The starting design is a 93-residue helical minibinder against dCTP deaminase (dUMP-forming). It lies against the target mainly through helix 4, with support from helices 1 and 3.

Target sequence: MVLSDRSIKEQMMAGRIRIEPCDPDDIQPSSVDLHLGPRFQVFRNSRYPYIDPARRQDGLMELVEATPETPFVLHPGEFVLGTTVERIVLPDDIVARLEGKSSLGRLGLLIHSTAGYVDPGWDGKLTLELSNVANLPILLTPGMAIGQISFLQMTTAVERPYGTPGLGSKYQGQSDVTPSRSYENF

Starting design: GSRRRERRALRELKRLYREHKREFKEGRYSEHFKKFLREVRRFLRKYRDIRKLKRLAEFVFSVDDEDLNEEEIRAYFGRFLIGMRYVIDDVLR

Predicted complex (target, then binder):
Amino acid sequence: MVLSDRSIKEQMMAGRIRIEPCDPDDIQPSSVDLHLGPRFQVFRNSRYPYIDPARRQDGLMELVEATPETPFVLHPGEFVLGTTVERIVLPDDIVARLEGKSSLGRLGLLIHSTAGYVDPGWDGKLTLELSNVANLPILLTPGMAIGQISFLQMTTAVERPYGTPGLGSKYQGQSDVTPSRSYENF
Amino acid sequence: GSRRRERRALRELKRLYREHKREFKEGRYSEHFKKFLREVRRFLRKYRDIRKLKRLAEFVFSVDDEDLNEEEIRAYFGRFLIGMRYVIDDVLR
């Protein structure tokens, strides 16, 4: 079910799982460490009085770029979107789970607000839903280890991989941090 | 016998891995990738009689290294190092 480090290496060598880029040292016993990209989507406080999931709200978020020399400052109570450096590509019979790192979780950093499933057939960078639940600012340096991904071998291939027409897939091929498209659900 | 040859191949593969993993970590992908690829292919040709290396060889020889951009080079370089690590840890050990 859950792939071990040996199985992850086998799948990557076979080209079935792609993690691009991937340093072999980031492969852990049952997961692969992933790293923080430099771009963030940050709420523009003054643009709208509220977030309406049913409406397209252009300019709700603003793109901000950080560097290793000028890290992003995530303030207490702030929520921003980020991405992984790594592009993840999955076959139609493997699902993945994105999880936080215990060391960062103990500092009050959350990297997703809901389930971190990555659907079979996914191709793209992963979105990070970054929250600071501590009472001090957290510095987010591009390139830092931010999370980890584990892989689950499914019983069969899925009938409708991510991105299949009619499935409502919104983010296939994502190469940069993308604001929510929740309004397409309505 | 063939076990002694496998042990020799393992020692050589570890040396290649260590050297080129260092270059990968330092981030100089385009400068070193062609040398890396040439050396790994030479190793795989030298030991083409070792069946346990067949999957790695098939993968490494399938890549056309013409006109790769920096992102592609980084992806292949890393993936080849992972394949070498798999052979070192799980196949020839």

On helix 4, Ile82 nestles among the target's Lys9, Met12, Cys22, Pro24 and Ile27, while Tyr86 covers the target's Lys9, Glu10 and Met13. Charge pairs flank this core: binder Asp89 and Asp90 meet target Lys9, and binder Lys21 meets target Asp23 and Asp25. All structures and binding effects here are computed, and confirming them would take experiments.

## Candidate 1: D89E

Binder Asp89, on helix 4, forms a salt bridge with target Lys9. Lengthening it to glutamate gives a predicted gain, and this becomes the working design. The bridge persists, while binder Lys25, Arg55 and Leu56 pick up contacts with target Asp25, Glu10 and Met13, respectively. Binder Tyr86 loses its hydrogen bond to target Glu10. The extra reach may let the binder settle more favorably.

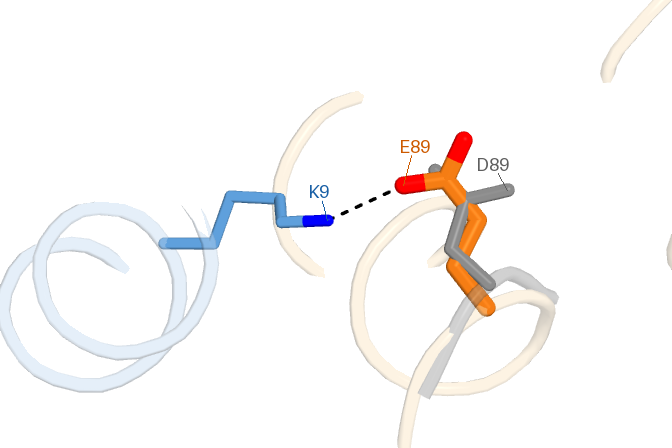
D89E beside target Lys9, with the old side chain gray, the new one orange and the target blue. Here and below, any dashes link polar atoms that lie close in one sampled model; only those that persist from model to model count as bonds in the text.

## Candidate 2: R55V

On binder helix 3, Arg55 pairs with target Glu10 and rests against target Met13. With valine, predicted binding is essentially unchanged, so arginine stays. Valine keeps the methionine contact, and the returning hydrogen bond from binder Tyr86 may offset the lost charge pairing.

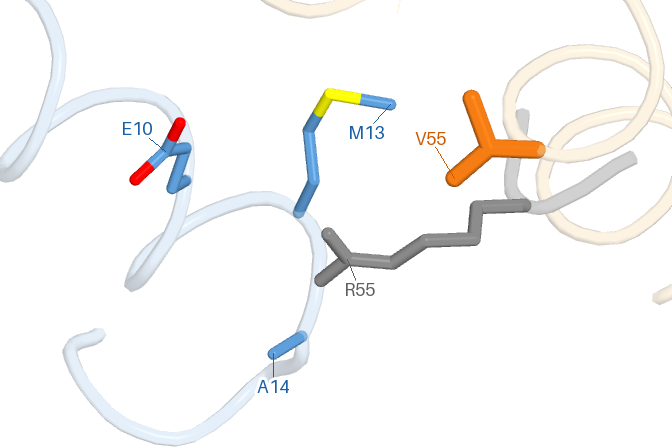
R55V with target Glu10, Met13 and Ala14.

## Candidate 3: R85P

In the working design, Arg85 on helix 4 hydrogen-bonds to the backbone of target Pro24 and bridges to target Asp25, despite lying near the target's positive Lys9. Proline causes a large predicted loss. No reliable bound arrangement emerges, plausibly because proline, lacking a backbone NH, disrupts the main binding helix.

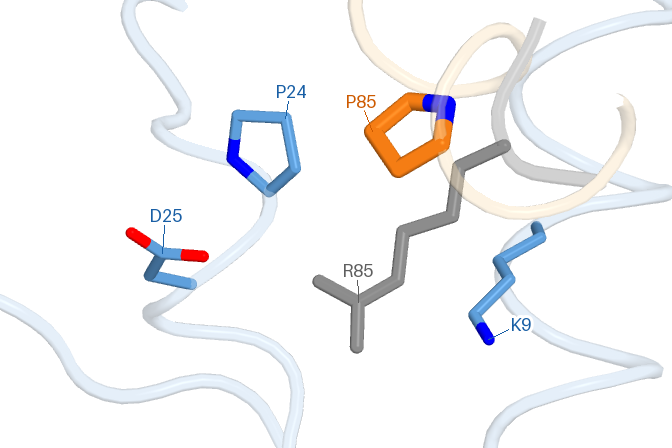
R85P with target Lys9, Pro24 and Asp25.

## Candidate 4: R85I+Y86S

This pair replaces binder Arg85, with its polar links to target Pro24 and Asp25, and binder Tyr86, which spans target Lys9, Glu10 and Met13. Predicted binding is weaker. Isoleucine only grazes target Lys9 and Pro24, and serine retains just the lysine contact. Either substitution could be responsible.

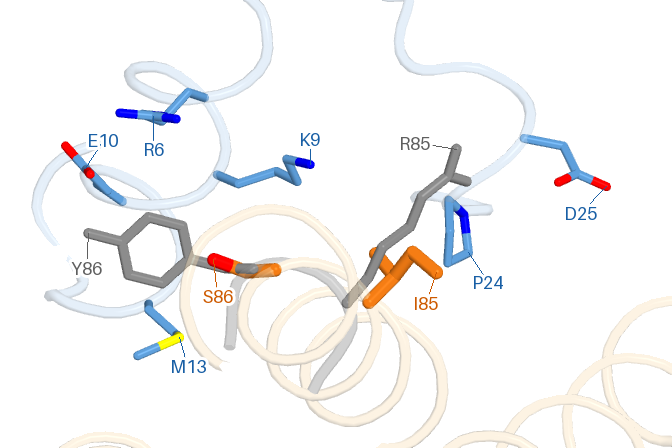
R85I+Y86S with target Arg6, Lys9, Glu10, Met13, Pro24 and Asp25.

## Candidate 5: Y86A

Here only binder Tyr86 changes, giving up the ring that lies over target Lys9, Glu10 and Met13. The predicted loss is large. Alanine reaches only the lysine, and binder Arg55 and Leu56 lose contacts too, suggesting that the ring helps seat helix 3. The contacts do not clearly explain why the serine-containing pair suffers less.

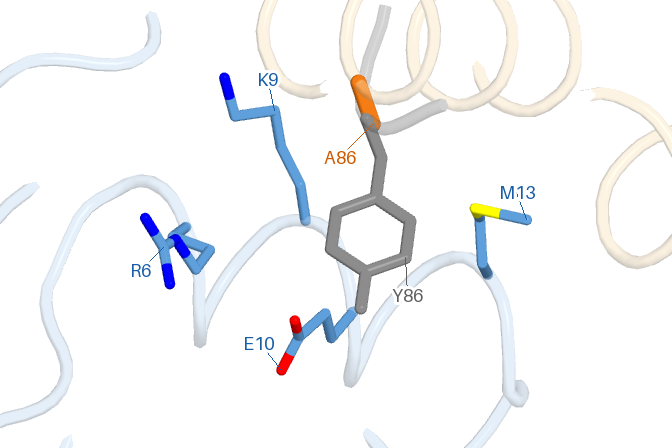
Y86A with target Arg6, Lys9, Glu10 and Met13.

## Candidate 6: R85Q

Neutral glutamine replaces binder Arg85, which sits near target Lys9 and holds target Pro24 and Asp25. The result is a predicted loss. Glutamine hydrogen-bonds to the lysine but drops the other links. Relieving the like-charge encounter apparently does not repay what arginine provides.

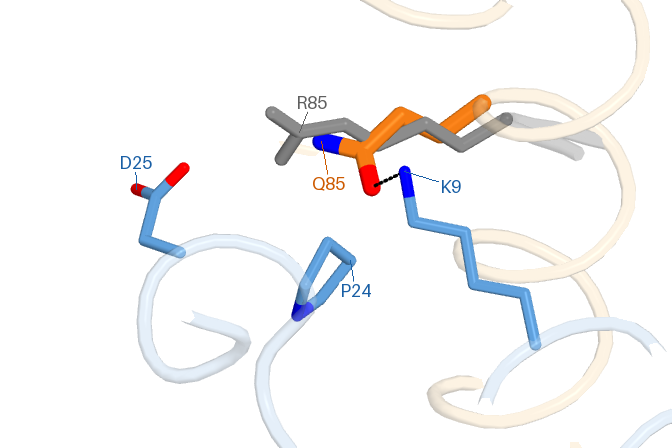
R85Q with target Lys9, Pro24 and Asp25.

## Candidate 7: F24Y+R79T

Binder Phe24, on helix 1, leans on target Asp23, while binder Arg79, on helix 4, hydrogen-bonds to the backbone of target Met12 and Met13. Predicted binding is stronger, and both substitutions join the working design.

Tyrosine keeps the aspartate contact, and threonine lightly brushes target Met12, Ile19 and Cys22. Binder Arg55 now packs against target Glu10 and binder Phe59 against target Met13, although binder Lys21 and Arg85 lose salt bridges. A shorter residue at position 79 may let helix 3 approach, but neither substitution is tested alone.

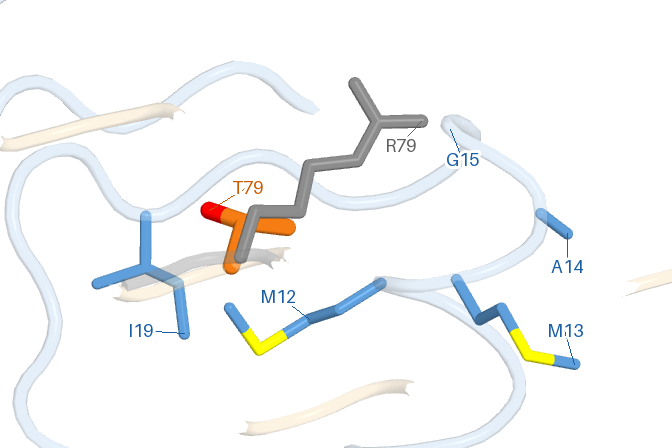
R79T with target Met12, Met13, Ala14, Gly15 and Ile19.

## Candidate 8: R51E

Arg51, on binder helix 3, has no lasting contact with the target. Reversing its charge leaves predicted binding about level, and the substitution is not kept. Glutamate finds no partner either, which probably explains the indifference.

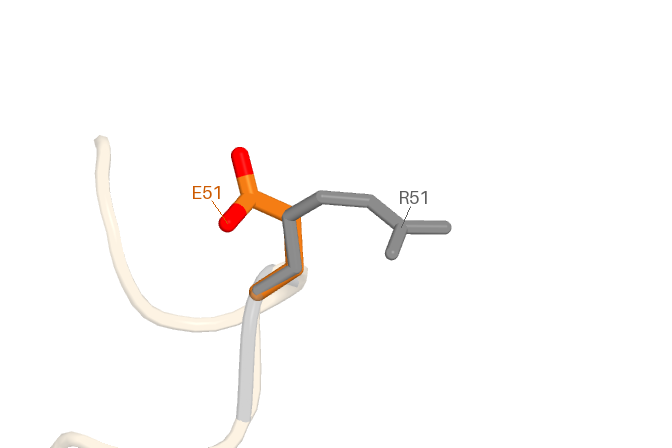
R51E, with no target residue near enough to draw.

## Candidate 9: D90V

Near the end of helix 4, binder Asp90 lies against target Arg6 and forms salt bridges with it and target Lys9. Valine weakens predicted binding. It still touches the arginine but cannot pair with either charge, and binder Arg55 loses packing. This basic patch seems to favor an acid.

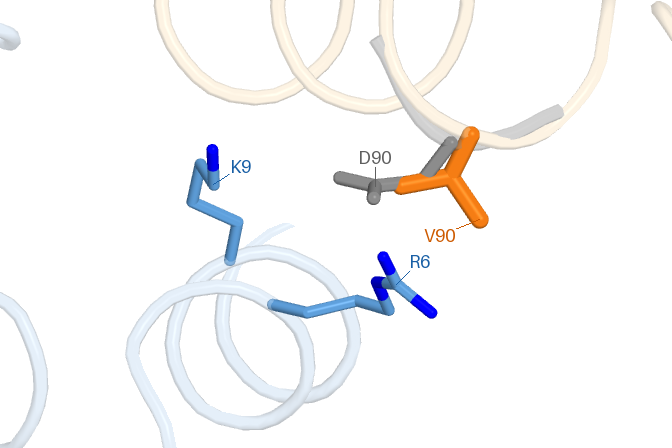
D90V with target Arg6 and Lys9.

## Candidate 10: A75H

Binder Ala75, earlier in helix 4, sits against target Glu20. Histidine brings a predicted loss. It touches the same glutamate, but salt bridges from binder Arg55 to target Glu10 and binder Asp90 to target Arg6 disappear. The bulkier ring may nudge the binder out of position.

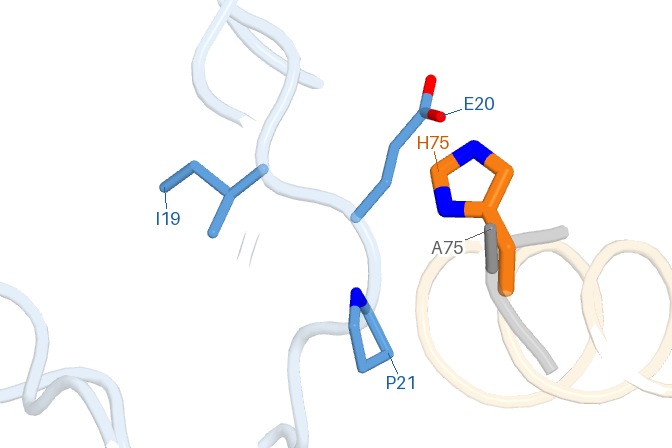
A75H with target Ile19, Glu20 and Pro21.

## Candidate 11: G83A

Gly83, within binder helix 4, scarcely reaches target Met13. Adding a methyl group yields a predicted gain, and alanine is carried forward. It packs against the methionine with no other contacts changing. Alanine probably fills a small hydrophobic gap, and may also steady the helix.

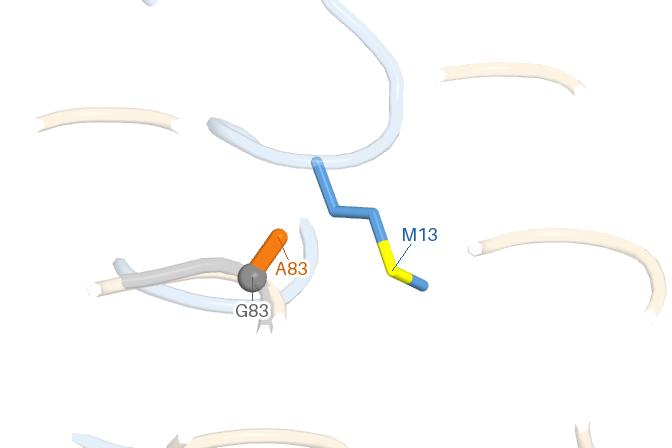
G83A with target Met13.

## Candidate 12: R55V+E58K

Both substitutions fall on binder helix 3, where Arg55 engages target Glu10 and Met13 and Glu58 has no consistent target partner. Together they make predicted binding weaker. Valine keeps only the methionine contact, lysine finds no partner, and binder Leu56 leaves target Met13. R55V is neutral in an earlier design, which casts suspicion on E58K, though the background has since changed.

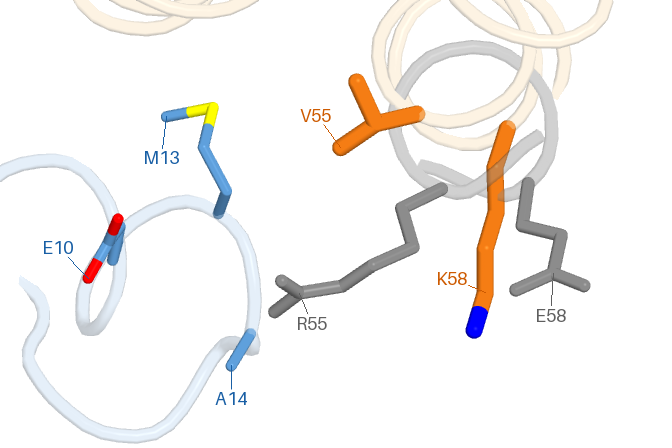
R55V+E58K with target Glu10, Met13 and Ala14.

## Candidate 13: I73M

Binder Ile73 belongs to helix 4 but makes no sustained target contact. Methionine produces no clear predicted change and is not adopted. It also stays off the target, so this position likely contributes little directly.

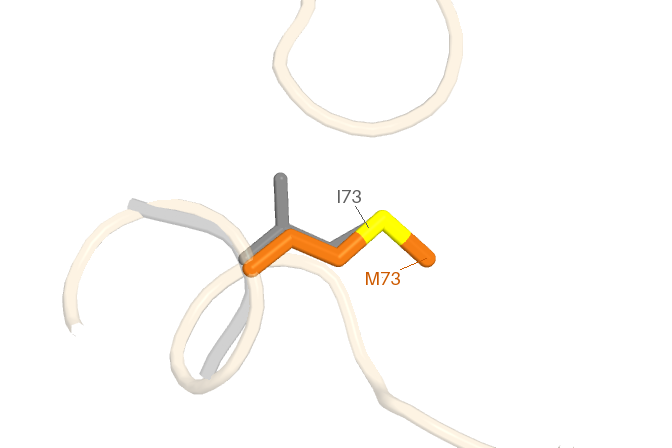
I73M, with no target residue within drawing range.

## Candidate 14: F59L

On binder helix 3, Phe59 presses against target Met13. Predicted binding holds roughly steady with leucine, and the working design keeps phenylalanine. Leucine still meets the methionine, which may suffice even though binder Arg55 and Leu56 lose contacts.

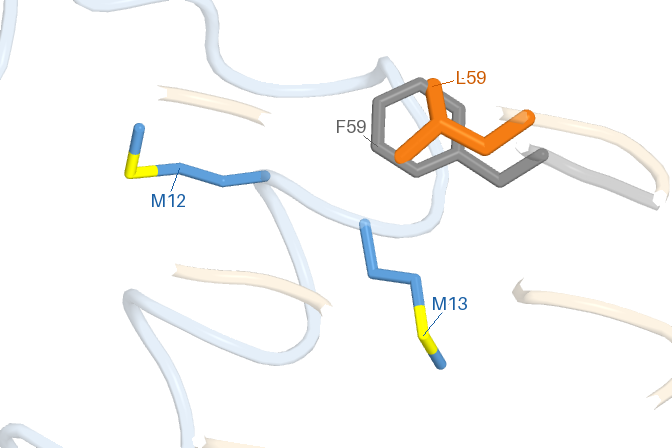
F59L with target Met12 and Met13.

## Candidate 15: E58K+F59L

The same replacement of binder Phe59, beside target Met13, now comes with charge reversal at the non-contacting binder Glu58. A large predicted loss follows. Neither new residue holds a steady target contact. Since F59L alone is neutral in this background, E58K appears harmful, at least alongside leucine. It may disturb charge balance within the binder and shift helix 3, but the contacts do not establish a mechanism.

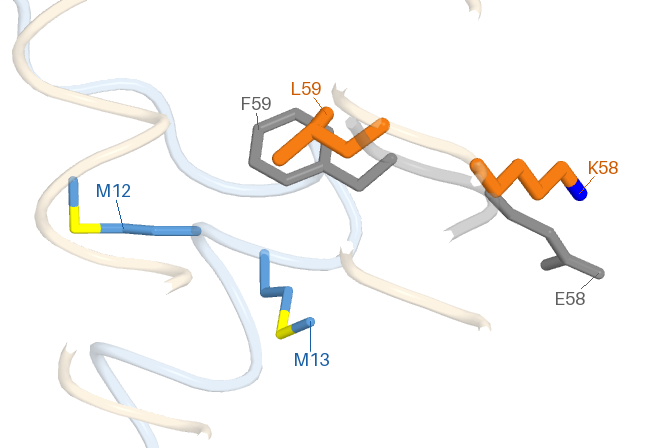
E58K+F59L with target Met12 and Met13.

## The resulting design

The best design is candidate 11, carrying F24Y+R79T+G83A+D89E, with much stronger predicted binding than the start.

Final design: GSRRRERRALRELKRLYREHKREYKEGRYSEHFKKFLREVRRFLRKYRDIRKLKRLAEFVFSVDDEDLNEEEIRAYFGTFLIAMRYVIEDVLR

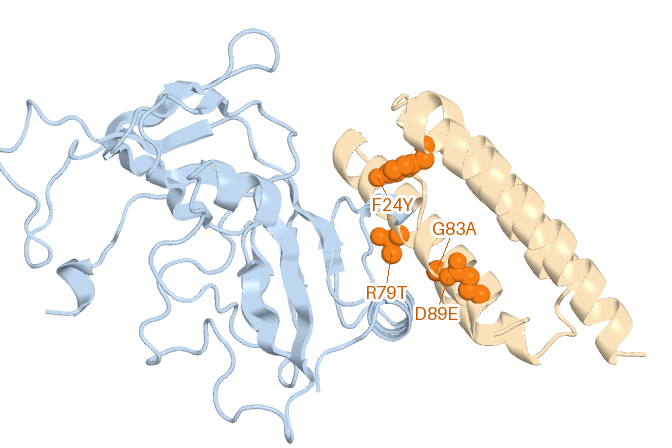
The final complex, with the target pale blue, the binder pale orange and the side chains changed from the start as orange spheres.

The predictions favor an unbroken helix 4 with a substantial packing core: hydrophobic Ile82 in the patch around target Met12 and Pro24, and a broad ring, Tyr86, across target Lys9, Glu10 and Met13. That methionine also suits nonpolar neighbors, supplied by binder Ala83, Leu56 and Phe59. Size needs tuning, since alanine is preferred to glycine at binder position 83 and to histidine at 75. Binder Tyr24 and Thr79 are supported only as a pair.

Around the core, the predictions favor complementary polar groups: binder Glu89 and Asp90 facing target Lys9 and Arg6, binder Lys21 and Lys25 facing the target's Asp23 and Asp25 patch, and binder Arg85 reaching the backbone of target Pro24. In the binder, they argue against proline or glutamine at 85, a small residue at 86, losing the acid at 90, and lysine at 58 combined with smaller contact residues on helix 3.